# Side-chain changes in a minibinder against an NlpC/P60 domain protein

The target was an NlpC/P60 domain-containing protein from Gammaproteobacteria. Its binding site combined a helical stretch bearing A14, R17 and R18, strand residues including I107, H110, H112, K122 and V124 to H126, and the loop residues L20, L21, D108 and V120.

Target sequence: MNTVPKHTQEHILALARRCLLTPFRHQGRQIGIGLDCAGVAFYILDQLGLPYTDLTGYPRTPYKGMLKAAMDAQPSLRPVATPEPGDILLMRITRAPQHVAIYSGLIDGHPHIIHSYSTVEKVVEHVIDADWRARIIQAYRITP

Starting binder sequence: GASSEEELQRALERFYKWLYEMKRKLGGKVPLSEFEKWLEENPDARNNKWIRRIIEFLFEFLR

Structure prediction before any mutation:
């Protein structure tokens, strides 16, 4: 049984929402100063006191599949078939699986994500349409 | 602390519900004047600097 308790989901989302408006910074790991997409996920894991392998040495243009392999290797993440609030989503941008976001669940019936989005240059939360949902490659559940 | 995070979550839920309803009613971009009315009606969002900054940015991003 892999379901995360509801209070843990709420805590993960509170941590993700603390990141809102942090500027985007490639390889950034500092809330309020700069985070990239992986930085949001690692901030959450760090604040939960969970082990993780930092990706700061990860190249700007990783080899195809490297981000998925890195996510699959994380000690505190488990792949799951159906996303639940608080899960980390590995997503395709254009042709490559080069993005992660936090699934924040349904708000007023609409699915949302929290992520460091370089196009907006900040951590934002927004609704995702069917095109964004179709880009989800794998959901990962944070497990102690 | 935890009460501030709960306040943000509640304010965001009200903001998103209001925004989606306004976009449906107006059939397009929501004017700043409507957002100003929403802030007047939602003093917890208006009067908390952290919450207000987040919601103001999200309004400009999503309007």
């Amino acid at each position: 049984m892999n379901t995360v308790p509801k209070h843990t989901q709420e805590h993960i989302l509170a941590l993700a929402r603390r990141c809102l408006l942090t500027p985007f910074r490639h390889q950034g790991r500092q809330i309020g100063i700069g985070l990239d997409c992986a930085g949001v996920a690692f901030y959450i894991l760090d604040q939960l006191g969970l082990p993780y392998t930092d990706l700061t040495g990860y190249p700007r243009t990783p080899y195809k599949g490297m981000l998925k392999a890195a996510m699959d290797a994380q000690p505190s993440l488990r792949p799951v078939a159906t996303p639940e609030p608080g899960d980390i989503l590995l997503m395709r941008i254009t042709r490559a699986p080069q993005h992660v976001a936090i699934y924040s669940g349904l708000i007023d019936g609409h699915p949302h994500i929290i992520h460091s989005y370089s196009t907006v240059e900040k951590v934002v939360e927004h609704v995702i349409d069917a095109d964004w949902r179709a880009r989800i490659i794998q959901a990962y559940r944070i497990t102690p | 602390g935890a009460s501030s995070e709960e306040e943000l979550q509640r304010a965001l839920e009200r903001f998103y519900k209001w925004l989606y309803e306004m976009k449906r009613k107006l059939g397009g971009k929501v004017p700043l004047s409507e957002f100003e009315k929403w802030l007047e009606e939602n003093p917890d969002a208006r009067n908390n600097k952290w919450i207000r900054r987040i919601i103001e940015f999200l309004f400009e991003f999503l309007r």

The binder, a 63-residue minibinder, met this site with its first and fourth helices. Every structure and binding outcome described here was computed rather than measured. Each variant was built from, and compared with, the current lead, which was initially the starting design.

## 1. F57Y

The binder was altered by F57Y, and its predicted grip on the target stayed about as it was. F57, in helix 4, had rested against the target's L21, V120, K122 and V124. Tyrosine keeps the aromatic ring, which may explain the tolerance, although the variant could not be placed reliably on the target. The swap was not retained.

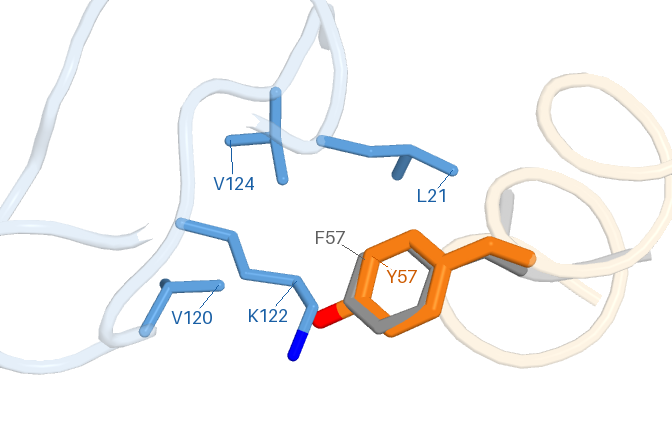
F57Y beside target L21, V120, K122 and V124, with the old side chain gray, the new one orange and target residues blue. Each close-up shows one of several predicted models, with close polar atoms joined by dashes; the text goes by what most predictions agree on, which may be fewer bonds.

## 2. F57L

Incorporating F57L reduced the predicted affinity, and the binding arrangement was uncertain. Leucine is hydrophobic but smaller than phenylalanine and lacks its flat face. Together with the tyrosine result, this suggested that the largely nonpolar patch around target L21 preferred a ring.

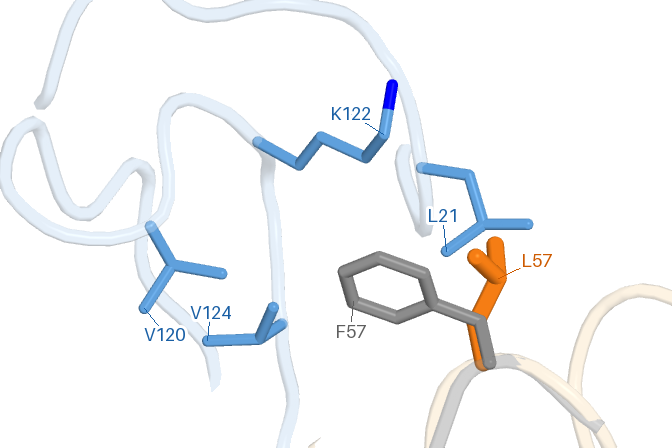
F57L, overlaid on the lead's pose, with target L21, V120, K122 and V124.

## 3. L62Y

When L62Y was made, modelled recognition of the target deteriorated. L62, near the end of helix 4, had only grazed target E125 and H126. A bulkier ring may have been hard to accommodate there, but no dependable model of the complex emerged to show this.

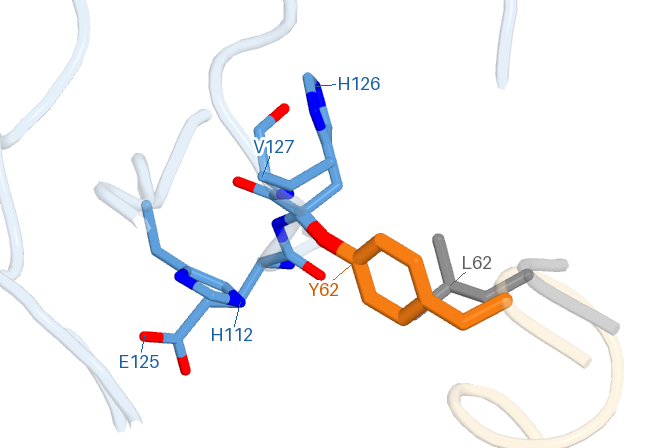
L62Y with target H112, E125, H126 and V127.

## 4. L8Y, K17F and F61Q

The predicted grip of the L8Y, K17F and F61Q variant loosened, and its position on the target was unresolved. In the binder, L8 had lain against target R17, K17 against D108, and F61 against V120, V124 and H126. Removing a positive charge beside an aspartate, or a ring from two valines, could each have been costly, but the swaps could not be judged separately.

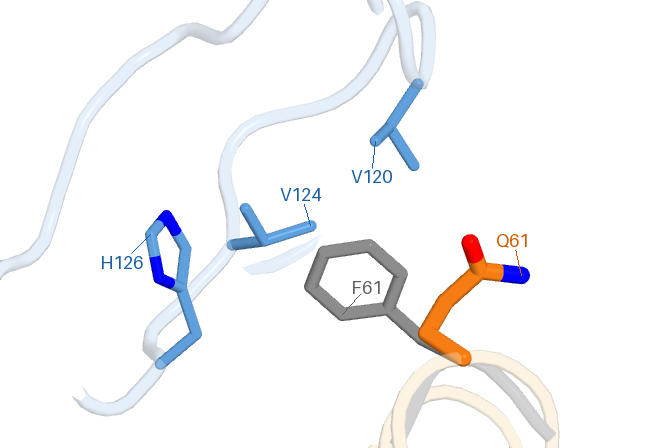
F61Q, overlaid on the lead's pose, with target V120, V124 and H126.

## 5. Y16L

With Y16L, the computed affinity for the target fell. Y16, in helix 1, had contacted target I107, H112 and E125 and formed a hydrogen bond to the E125 backbone. Leucine offers neither the ring nor the hydroxyl, so either loss might have mattered. Its own contacts could not be established.

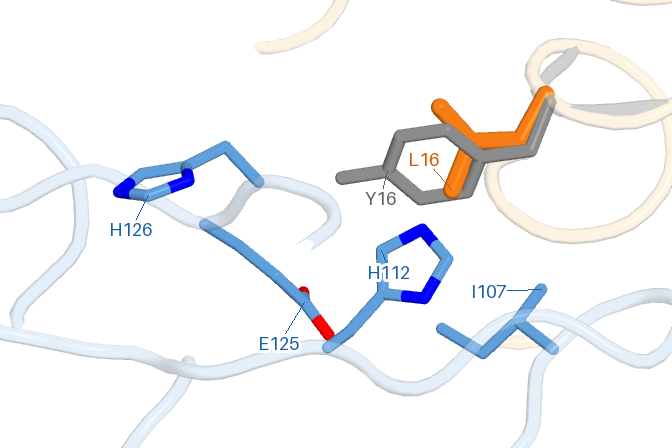
Y16L, overlaid on the lead's pose, with target I107, H112, E125 and H126.

## 6. E13D, F57Y and F61R

The binder was altered by E13D, F57Y and F61R, which loosened its predicted grip and left no trustworthy pose. Binder E13 had only brushed target I107. Since F57Y alone had been roughly neutral, suspicion fell on the other swaps, which put a poorer helix former at position 13 and a charge where F61 had covered V120 and V124.

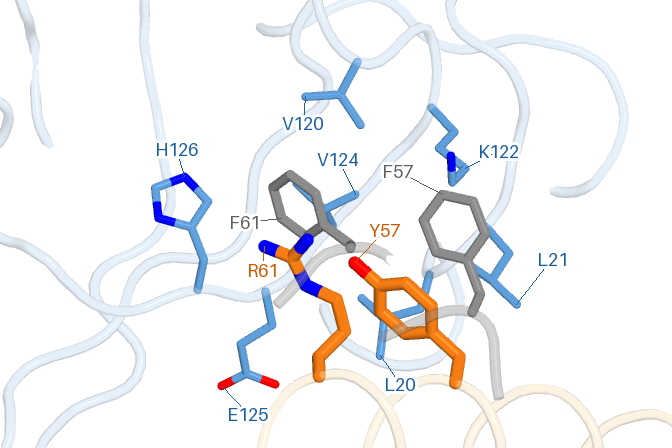
F57Y and F61R with target L20, L21, V120, K122 and V124 to H126.

## 7. Y16F

Incorporating Y16F lowered the expected affinity. Phenylalanine preserves the ring that had met target I107 and H112 and removes only the hydroxyl. A polar link to E125 therefore seemed to matter, although the variant's placement was too uncertain to confirm it.

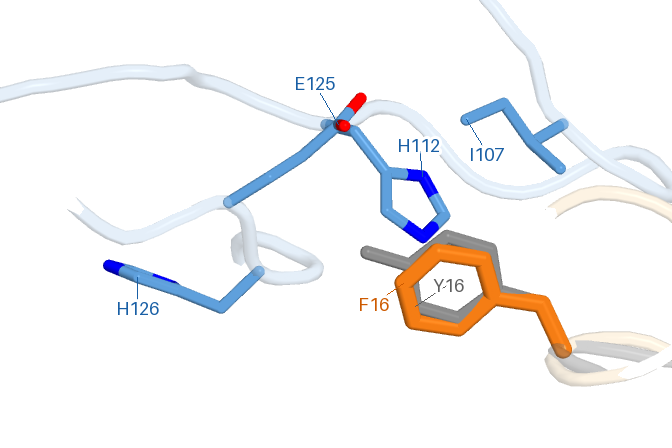
Y16F, overlaid on the lead's pose, with target I107, H112, E125 and H126.

## 8. L8A

Once L8A was made, predicted recognition deteriorated, again without a well-defined complex. Binder L8 had leaned on target R17, whose long side chain offers a nonpolar stem as well as a charged tip. Alanine was probably too short to maintain that contact.

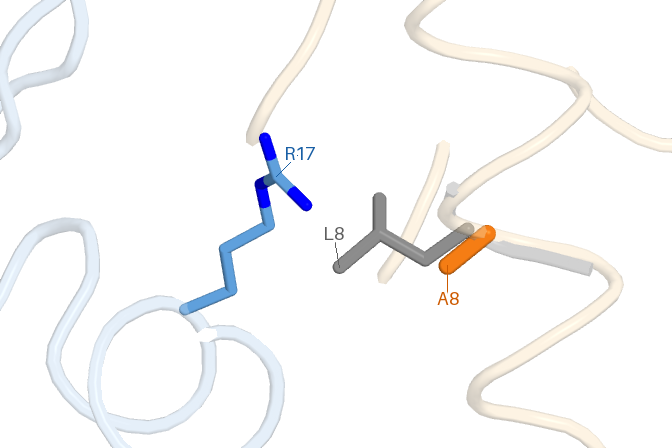
L8A, overlaid on the lead's pose, with target R17.

## 9. Q9S

The modelled grip of the Q9S variant tightened. Q9, in helix 1, had scarcely reached target R17, whereas serine formed a hydrogen bond with it. Binder E13 also gained a salt bridge to R17, and binder R24 one to D108, while Y16 lost its bond to the E125 backbone. The smaller residue may have let helix 1 settle into better charge pairing. This variant became the current lead.

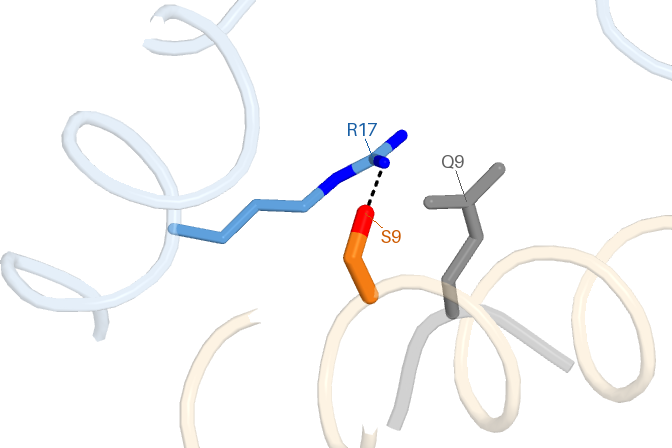
Q9S with target R17.

## 10. L58M

With L58M, the predicted affinity rose sharply. L58, in helix 4, had made only marginal contact with target E125, but methionine lay firmly against it. Its longer, unbranched chain plausibly filled a gap that leucine could not span. The swap joined Q9S in the current lead.

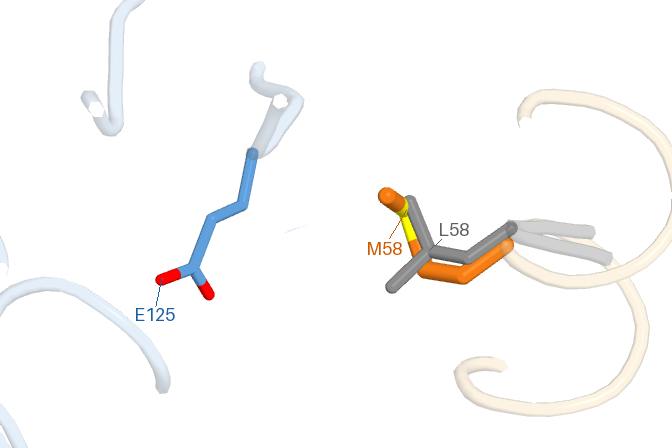
L58M with target E125.

## 11. E13M, Y16V and F61M

The binder was altered by E13M, Y16V and F61M. Its computed grip was thereby greatly loosened, and no credible pose remained. In the current lead, E13 had paired with target R17, Y16 had still been hydrogen-bonded to E125, though no longer to its backbone, and F61 had covered V120, V124 and H126. A charge and two rings were removed together, so no single cause could be identified.

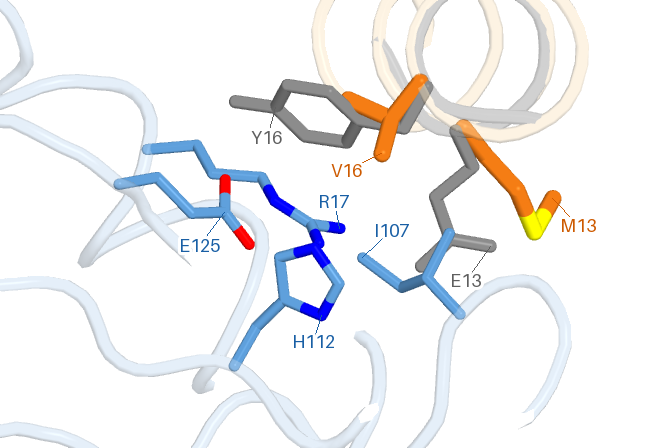
Y16V and E13M, overlaid on the lead's pose, with target R17, I107, H112 and E125.

## 12. S9E

Incorporating S9E reduced the predicted affinity severely. Serine had sat against target A14 while hydrogen-bonding to R17. Glutamate formed a salt bridge with R17, but the A14 contact disappeared and binder E13 lost both its packing and its salt bridge with that arginine. A new contact between F57 and target V124 did not compensate. The glutamate seemed to displace an existing partner, and, like the original glutamine, may have been too long for this position.

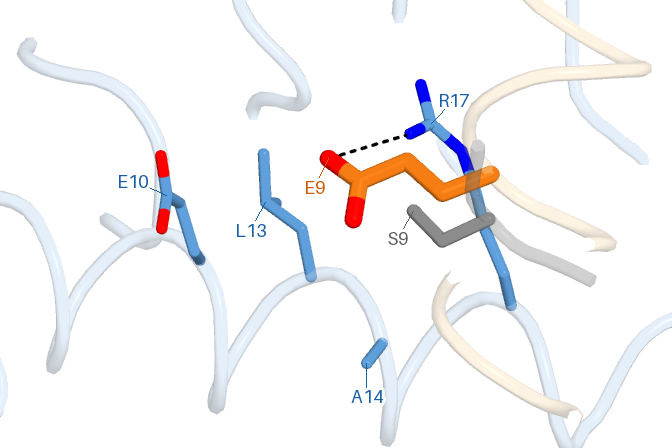
S9E with target E10, L13, A14 and R17.

## 13. E5S

When E5S was made, modelled recognition deteriorated. Binder E5 had rested on target A14 and R18, and serine kept those contacts while adding a hydrogen bond to R18. The contacts thus did not explain the decline. One possibility was that a negative charge near the arginine was worth more than the new bond.

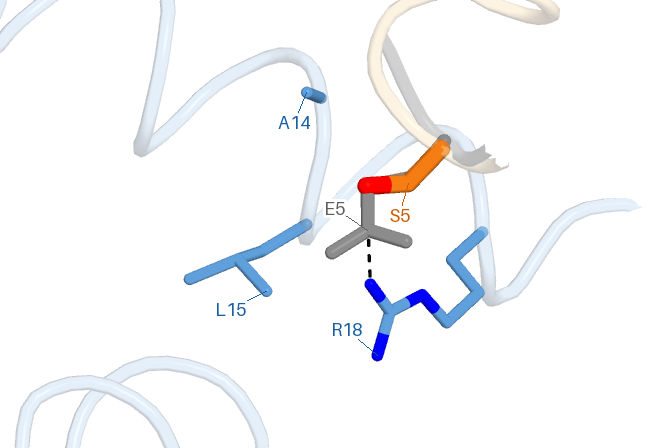
E5S with target A14, L15 and R18.

## 14. E6H, R53Q and M58F

The predicted grip of the E6H, R53Q and M58F variant loosened greatly, and its contacts could not be determined. Binder E6 and R53 had only skimmed target A14 and L21, respectively, whereas M58 had pressed against E125. A rigid ring in place of that flexible methionine was a plausible cause, though it was not tested alone.

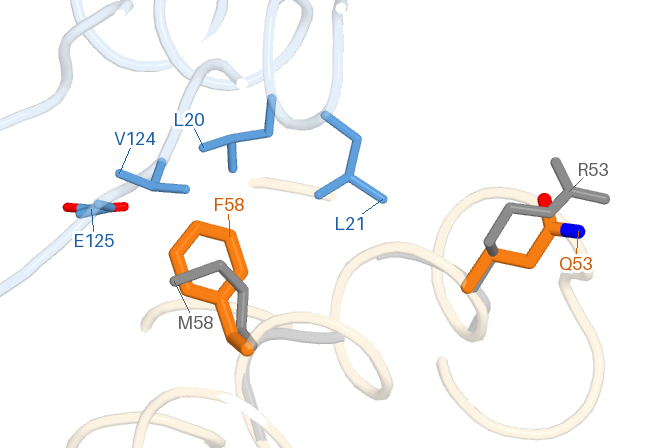
M58F and R53Q, overlaid on the lead's pose, with target L20, L21, V124 and E125.

## 15. Y20H, L32E and R53E

With Y20H, L32E and R53E, the computed affinity rose. In helix 1, histidine preserved the tyrosine's contacts with target D108, H110 and H112, including the hydrogen bond to H112. Position 32, in helix 2, had no lasting target contact, and position 53 still only grazed L21. Binder K17 came to rest on D108, but E21 also approached that like charge. These shifts gave no clear explanation, and no swap could be credited individually. All three entered the current lead.

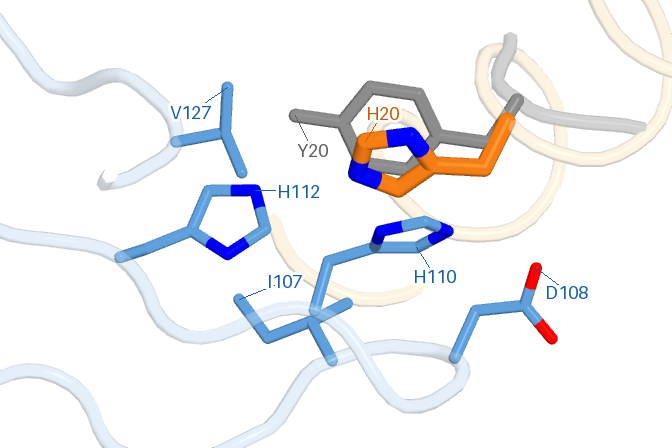
Y20H with target I107, D108, H110, H112 and V127.

## 16. E13M, Y16H and E21D

The binder was altered by E13M, Y16H and E21D, and its predicted grip weakened drastically. M13 gave up the salt bridge to target R17 and only brushed I107. H16 lay against I107, H112 and E125 but lacked the tyrosine's hydrogen bond, while D21 left a negative charge beside D108.

Elsewhere, binder E5 and K17 gained salt bridges to R18 and D108, and F57 reached V120. However, S9 left A14, and both H20 and R24 lost their interactions with D108. The polar links lost at positions 13 and 16 were likely contributors, although their shares were unknown.

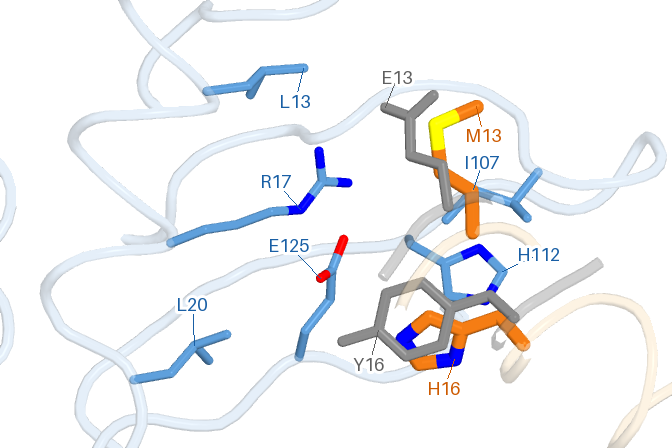
Y16H and E13M with target L13, R17, L20, I107, H112 and E125.

## 17. N47D

Incorporating N47D left the predicted affinity essentially unaltered. Neither asparagine nor aspartate at this helix 3 position made persistent contact with the target, which was consistent with the added charge mattering little. The swap was not retained.

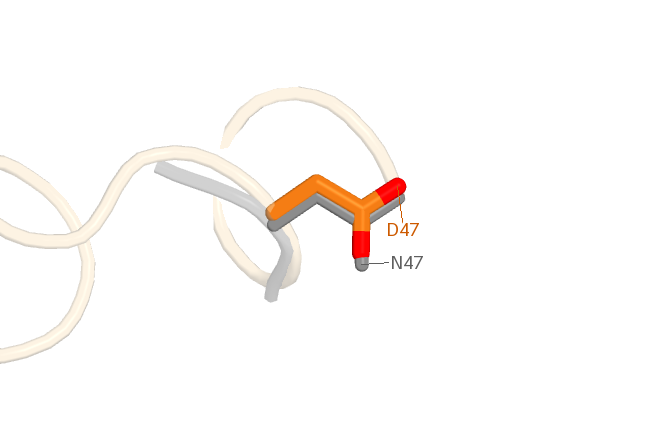
N47D, with no target residue close enough to be drawn.

## The final design and the preferences of the site

The best design overall was variant 15, which carried Q9S, Y20H, L32E, R53E and L58M. It was predicted to bind far better than the starting design, through a confidently modelled interface.

Final binder sequence: GASSEEELSRALERFYKWLHEMKRKLGGKVPESEFEKWLEENPDARNNKWIREIIEFMFEFLR

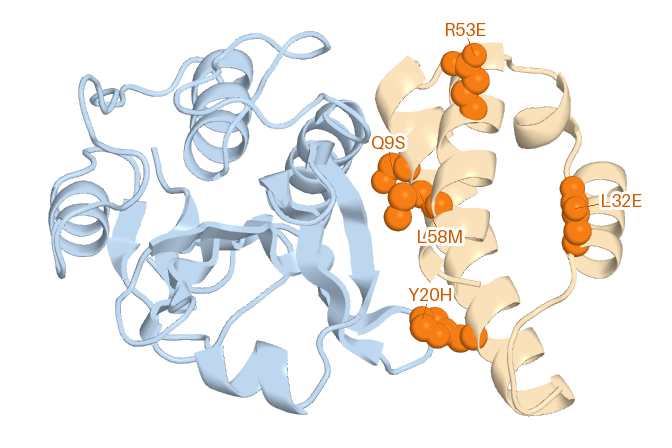
The final complex, with the target pale blue, the binder pale orange and side chains differing from the start shown as orange spheres.

Along helix 1, the predictions favored surrounding target R17 with leucines at binder positions 8 and 12, a small hydrogen-bonding serine at 9 and a glutamate at 13. Glutamate was preferred to serine at 5, near R18. Position 16 called for tyrosine, with a ring against I107 and a hydroxyl available to E125. Either tyrosine or histidine at 20 could bond with H112, while K17 and R24 supplied positive charge near D108.

Along helix 4, the predictions favored a hydrophobic face, with an aromatic ring at 57 beside target L21 and K122, flexible methionine at 58 against E125, and leucine rather than tyrosine at 62. I54 covered L20 and L21, and F61 covered V120, V124 and H126, although neither was varied alone.

The predictions argued against shortening L8, replacing the ring at 57 with leucine, removing the hydroxyl of Y16, or placing a glutamate at 9 to compete for R17. A new hydrogen bond or salt bridge did not by itself raise the predicted affinity, and had to be weighed against whatever the swap took away.